The target is chemosensory protein 13 from the silk moth Bombyx. Its site is a largely helical surface with two adjoining loops, and the binder is a nanobody (VHH).

Target sequence: MKLLLVFLGLFLAVLAQDKYEPIDDSFDASEVLSNERLLKSYTKCLLNQGPCTAELKKIKDKIPEALETHCAKCTDKQKQMAKQLAQGIKKTHPELWDEFITFYDPQGKYQTSFKDFLES

Starting binder: EVQLVESGGGLVQPGGSLRLSCAASGSPAGPITQAWYRQAPGKGRELVAGILRNGSANYADSVKGRFTISRDNAKNTLYLQMNSLRPEDTAVYYCAFMQRRPDGGTLESYWGQGTLVTVSS

The two are predicted to dock like this:
């Protein structure tokens, strides 16, 4: 039994990848998408065109790495939230979507992987 | 194919001004976004200013109020007027034109060779 517990502990350690810190539960993608003023304020922060709250700054700082790693360090909740925001912005605010790509992926390096991410 | 040539870089003292130009040749298909990026030594390339497909201009916080992006459509030339220059503005400045291909999904970007701006006393 002790050998089994050591093996299980090593197995769990291999599976326990470092993930980004959880986002505050009060952050709601649907609320952001339904509020034009809030959406524009958040996108200005993310695009270095306006001020950031402490919580949004944490998200912003992780975006370049998340794009490069295909969200490997994102929790399932963070992936779901990113899909909701991206799909909603792309549908209703295509100009803001183009600004986001222009800022974070100007060379188009992540186009295919991000399309796959959104459709999964 | 779009070809881009930047000019107007140089050495300038803090507080000085420069005007960058980006002459474009060739005709892009469909809407384009036109922008200036810069890359300081040892850093990544960052967006400085852009003209969006709806015609509005956006600026990074670090240059807002000091830099002005503009376009002369008749000459197919993008400009960046840089005023009140600071040492941290020292970088290679690149212009970029971006468009989606006719298939609607693929982004295509065109880049110039860059022009060096040095702000030093």
């Amino acid at each position: 039994m002790k050998l089994l517990l050591v093996f299980l502990g090593l197995f769990l350690a291999v599976l326990a990848q470092d993930k980004y810190e959880p986002i505050d539960d009060s952050f709601d993608a649907s609320e952001v998408l339904s509020n034009e003023r809030l959406l524009k304020s958040y996108t200005k922060c993310l695009l270095n065109q306006g001020p950031c709250t402490a919580e949004l700054k944490k998200i912003k700082d992780k975006i370049p790495e998340a794009l490069e790693t295909h969200c490997a360090k994102c929790t399932d909740k963070q992936k779901q939230m990113a899909k909701q925001l991206a799909q909603g912005i792309k549908k209703t605010h295509p100009e803001l979507w183009d600004e986001f790509i222009t800022f974070y992926d100007p060379q188009g390096k992540y186009q295919t992987s991000f399309k796959d991410f959104l459709e999964s | 194919e779009v070809q881009l040539v930047e000019s107007g870089g140089g050495l300038v003292q803090p507080g000085g001004s420069l005007r960058l130009s980006c002459a474009a040749s060739g005709s892009p298909a469909g809407p384009i976004t036109q922008a200036w990026y810069r890359q300081a030594p040892g850093k990544g390339r960052e967006l400085v200013a852009g003209i969006l497909r709806n015609g509005s201009a956006n600026y990074a916080d670090s240059v807002k109020g000091r830099f002005t992006i503009s376009r002369d459509n008749a000459k197919n030339t993008l400009y960046l007027q840089m005023n009140s220059l600071r040492p941290e503005d020292t970088a290679v400045y690149y212009c970029a034109f971006m468009q989606r291909r006719p298939d609607g999904g693929t982004l295509e970007s065109y880049w110039g060779q860059g022009t060096l701006v040095t702000v030093s006393s």

All structures and binding effects here are computed predictions, not measurements. Numbering runs sequentially along each chain and follows no antibody scheme. Each variant makes swaps in the incumbent, the best binder so far (initially the starting one), and is compared with it.

## Variant 1: G105F+L107R

In CDR3, G105 grazes target Q111, while L107 rests on target I101 and hydrogen-bonds to Q111 through its backbone. For this variant, the predicted strength of binding shrinks sharply. No reliable pose emerges, but a charged arginine plausibly suits the nonpolar I101 poorly.

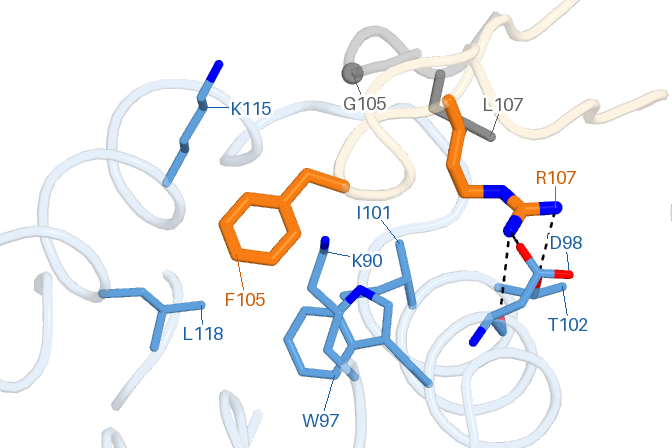
G105F+L107R near target K90, W97, I101 and L118, with old side chains gray, new ones orange and target residues blue. These views use one predicted model apiece and draw its polar contacts as dashes; the text goes by what most predictions agree on, which may be fewer bonds.

## Variant 2: Y59W+L107G

Y59 in CDR2 only brushes target N48 and Q49, and L107 covers target I101. In the model, this mutant looks like a long step backward. Its contacts are unresolved. Glycine leaves no side chain to meet I101 and may loosen the loop, though the bulkier W59 could also contribute.

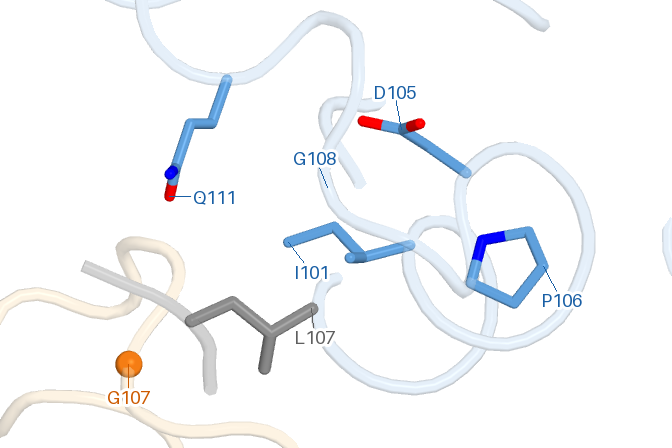
L107G beside target I101, P106 and Q111.

## Variant 3: Y59F+R100P

Y59 lies at the fringe of target N48 and Q49, while R100 in CDR3 forms a salt bridge with target D98. Predicted affinity after these swaps is reduced, and the binder's placement is uncertain. Proline cannot pair with an acid, so the lost bridge is a reasonable suspect.

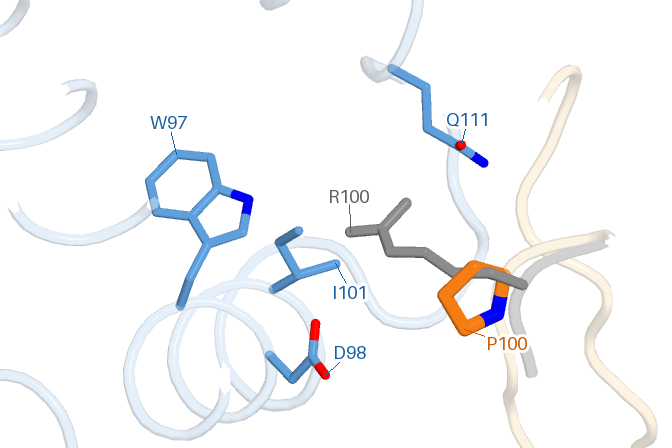
R100P, overlaid on the incumbent's pose, near target W97, D98 and I101.

## Variant 4: N58L+Y59F

N58 in CDR2 lies against target Q49 and hydrogen-bonds to target E99, while its neighbor Y59 makes only glancing contact. From what the model says, the pair likely diminishes binding. There is no dependable structure to inspect, but both swaps remove polar groups, and leucine cannot supply the bond to E99.

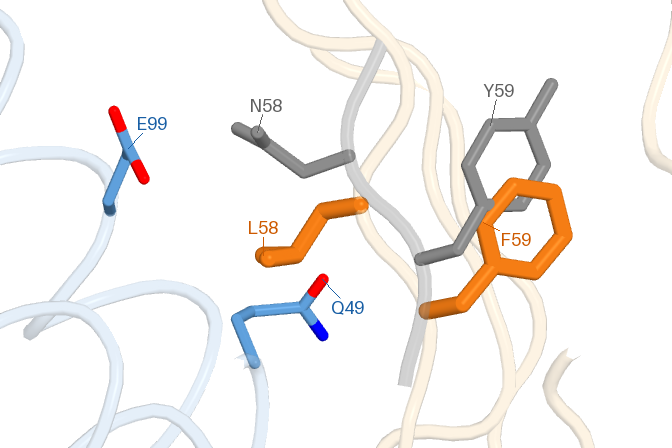
N58L+Y59F beside target Q49 and E99.

## Variant 5: N58T+S109T

N58 touches target Q49 and E99, and S109 in CDR3 hydrogen-bonds to the backbone of target P106. Computed binding strength falls steeply, with no settled pose. Threonine can still hydrogen-bond, so its shorter reach at 58 or its branching at 109 may be responsible.

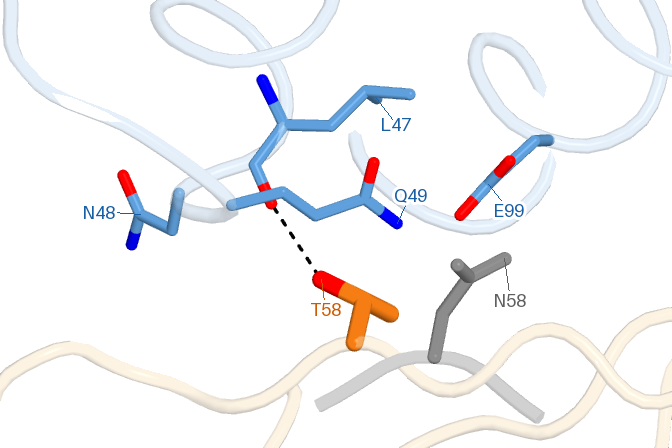
N58T near target N48, Q49 and E99.

## Variant 6: Y59W+R100S

Y59 skims target N48 and Q49, and R100 pairs with target D98. The modelled mutant looks like a major setback, and its contacts cannot be assigned. Serine removes the charge facing D98, while tryptophan may crowd the target loop; either could matter.

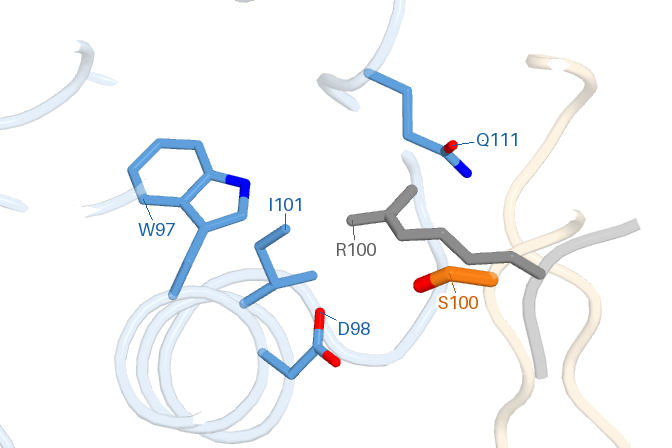
R100S, overlaid on the incumbent's pose, near target W97, D98 and I101.

## Variant 7: R53L+G105N

R53 in CDR2 also forms a salt bridge with target D98, and G105 sits just within reach of target Q111. Expected affinity after these swaps is greatly reduced. The geometry is unclear, but placing leucine where a positive charge meets an acidic surface is a plausible cost.

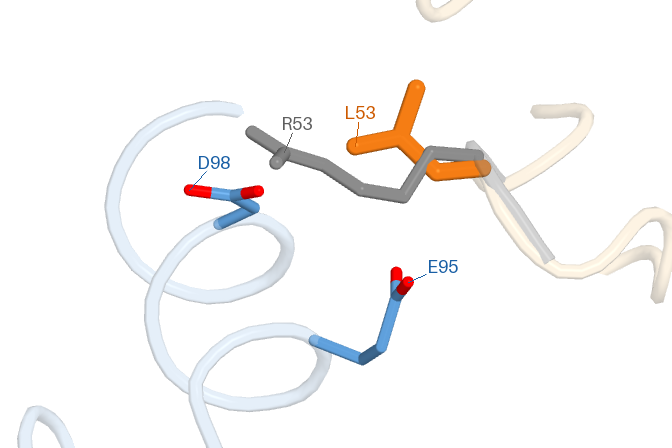
R53L, overlaid on the incumbent's pose, beside target E95 and D98.

## Variant 8: M98I+S109T

Binder M98 in CDR3 lies across target T102 and P106, and S109 bonds to the P106 backbone. According to the model, these swaps likely weaken binding considerably. No trustworthy pose results. Both add a branch next to the backbone, which may fit poorly against this part of the target.

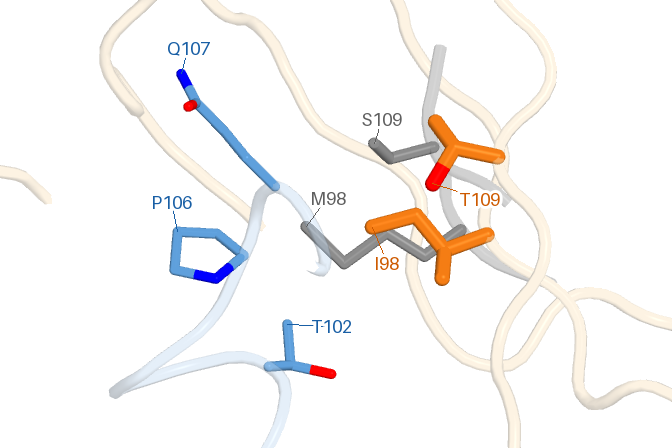
M98I+S109T near target T102, P106 and Q107.

## Variant 9: L52D+L107P

L52 in CDR2 leans on target E99, and L107 engages target I101 and Q111. Predicted binding strength drops markedly, leaving the contacts undefined. Aspartate may be repelled by E99, while proline constrains the backbone at a position that hydrogen-bonds to Q111.

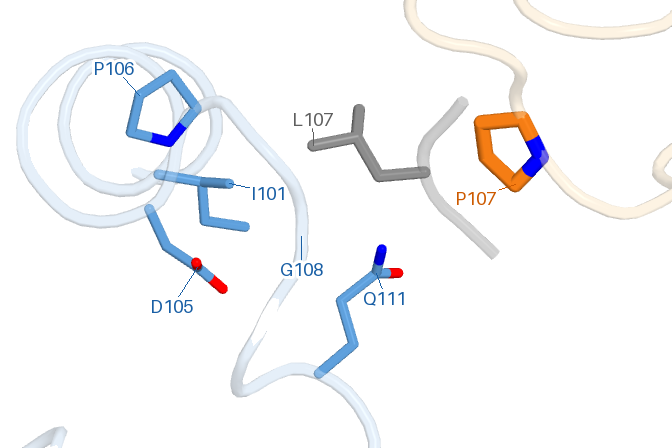
L107P, overlaid on the incumbent's pose, near target I101, P106 and Q111.

## Variant 10: N54E+S109P

N54 in CDR2 scarcely meets target E95, and S109 bonds to the backbone of target P106. In the prediction, this mutant looks like a step backward. Without a firm pose, possible causes include repulsion between E54 and target E95, and loss of the serine hydroxyl.

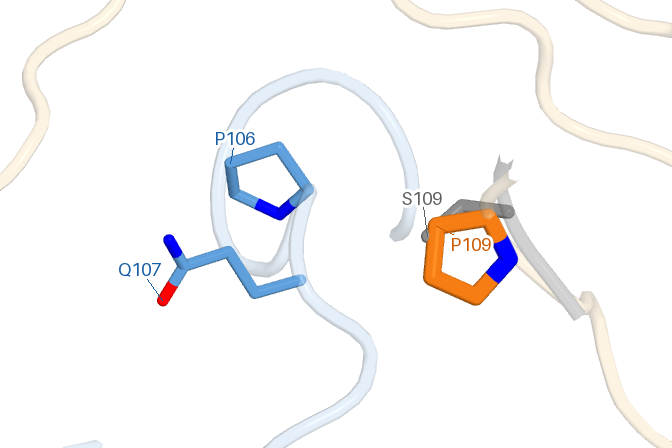
S109P beside target P106 and Q107.

## Variant 11: N58H+L107T

N58 contacts target Q49 and E99, while the L107 side chain meets target I101. Computed affinity after these swaps is much lower, and no arrangement is well supported. Threonine probably covers I101 less well, and histidine may not reproduce the hydrogen-bond geometry of asparagine.

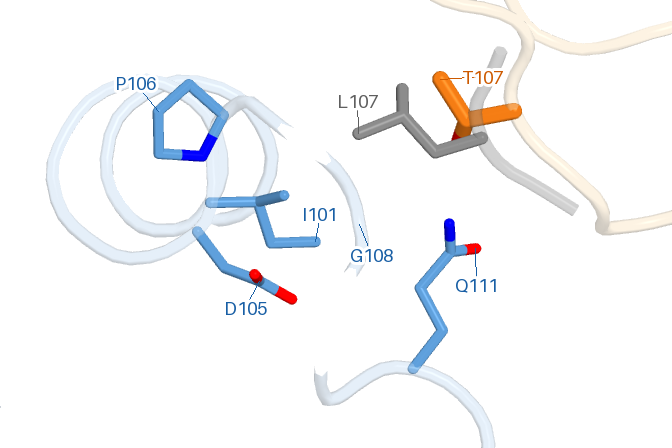
L107T, overlaid on the incumbent's pose, near target I101, P106 and Q111.

## Variant 12: T33V+N54G

T33 in CDR1 lightly touches target T102, as N54 does target E95. The model suggests that the pair likely diminishes binding severely. It offers no reliable pose, and such faint original contacts do not explain the loss. The starting binder remains the incumbent.

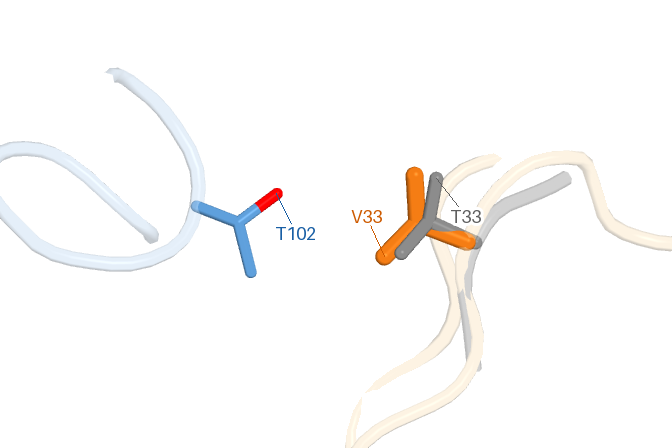
T33V, overlaid on the incumbent's pose, beside target T102.

## Variant 13: L52Y+G105W

L52 rests against target E99, and G105 has only marginal contact with target Q111. For this variant, the predicted strength of binding grows, and both swaps are carried into the new incumbent.

Y52 keeps the contact with E99. W105 now nestles against target Q87, K90, W97, K115 and L118, hydrogen-bonds to target E119, and uses its backbone to bond to W97. Tryptophan offers a broad ring for nonpolar neighbors, including the carbon stems of lysines, and an NH suited to an acidic partner. This patch probably drives the gain, although neither swap is tested alone. The earlier phenylalanine at 105 lacks that NH and is paired with L107R, so it says little about aromatic rings here.

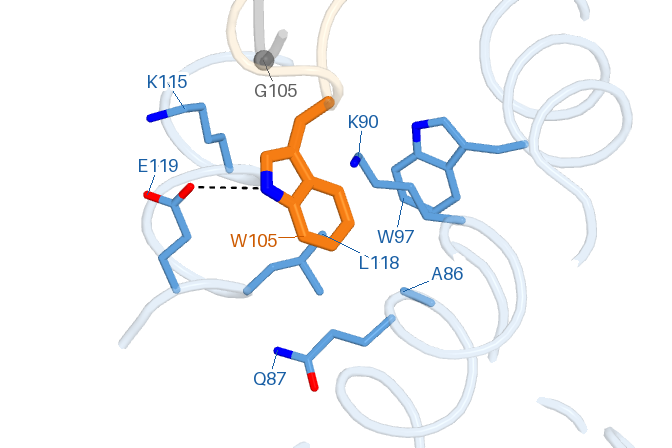
G105W, with the old binder overlaid on the new pose, among target Q87, K90, W97, K115, L118 and E119.

## Variant 14: Y52V+D103F

Y52 sits against target E99, and D103 in CDR3 against target K115. As modelled, this mutant looks like a large step backward, so the incumbent stays. New contacts cannot be read with confidence. Valine may be too short to reach E99, and phenylalanine removes a negative charge that probably complements K115.

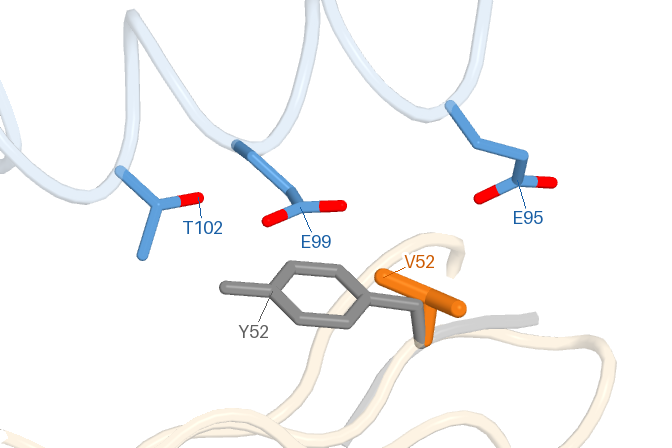
Y52V, overlaid on the incumbent's pose, near target E95, E99 and T102.

## Variant 15: I32V+M98K

I32 in CDR1 has no consistent target contact, while binder M98 lies on target T102 and P106. Predicted affinity after these swaps is improved, and both are kept.

V32 now meets target D98. Binder K98 retains the T102 contact and hydrogen-bonds to the P106 backbone, plausibly because lysine is unbranched like methionine but ends in a donor. Elsewhere, binder T33 gains contact with target D98 and a hydrogen bond to T102, and binder R45 reaches target Q107. Hydrogen bonds are lost between binder N58 and target E99, between the backbones of binder D61 and target N48, and between binder K64 and the target Q49 backbone. The interface appears to shift, and the benefit cannot be assigned to either swap.

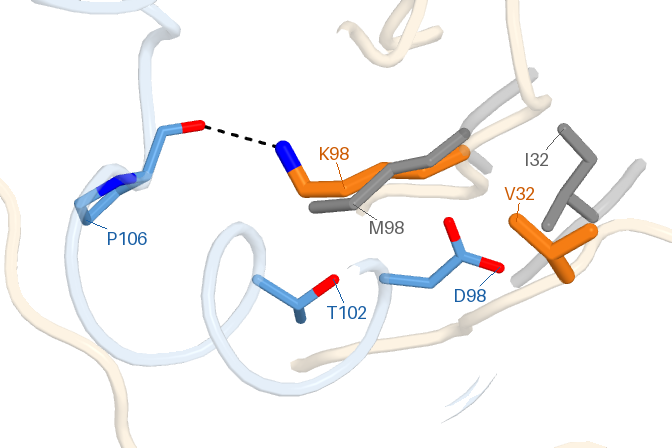
I32V+M98K near target D98, T102 and P106.

## The best design and its interface

The overall best design carries I32V+L52Y+M98K+G105W. It is predicted to bind far better than the start, with moderate confidence in the modelled interface.

Its sequence: EVQLVESGGGLVQPGGSLRLSCAASGSPAGPVTQAWYRQAPGKGRELVAGIYRNGSANYADSVKGRFTISRDNAKNTLYLQMNSLRPEDTAVYYCAFKQRRPDGWTLESYWGQGTLVTVSS

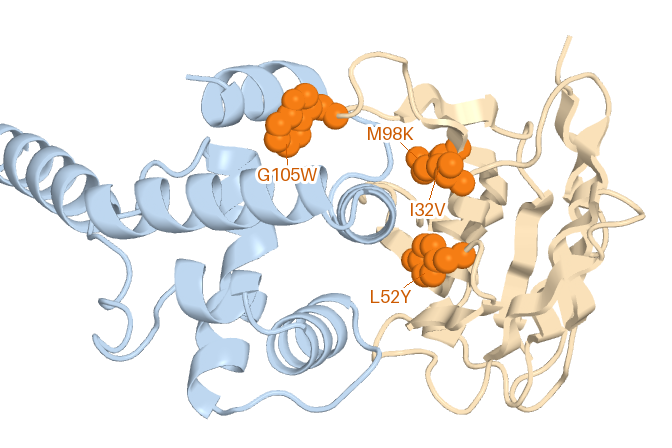
The whole complex, with the target pale blue, the binder pale orange and the side chains changed by I32V+L52Y+M98K+G105W as orange spheres.

The predictions favor an interface carried largely by CDR3: tryptophan at 105 against the target patch around W97, L118 and E119, leucine at 107 on target I101, and a long, unbranched donor at 98 reaching the target P106 backbone. They also favor complementary charges, with binder R100 facing target D98 and binder D103 beside target K115.

Support comes from a small nonpolar side chain at binder 32, a hydroxyl at 33 for target T102, a sizeable side chain at 52 over target E99, and asparagine at 58 beside target Q49. The binder's framework aromatics Y37 and W111 meet target P106, and its L47 meets target F103, though these positions are untested.

Because every swap comes paired with another, the cautions are inferences. The predictions disfavor replacing binder L107 with charged, small or backbone-constraining residues, removing the arginines at 53 or 100, and placing acids at 52 or 54 opposite the target's acidic helix. They also argue against replacing binder N58 or S109, even conservatively.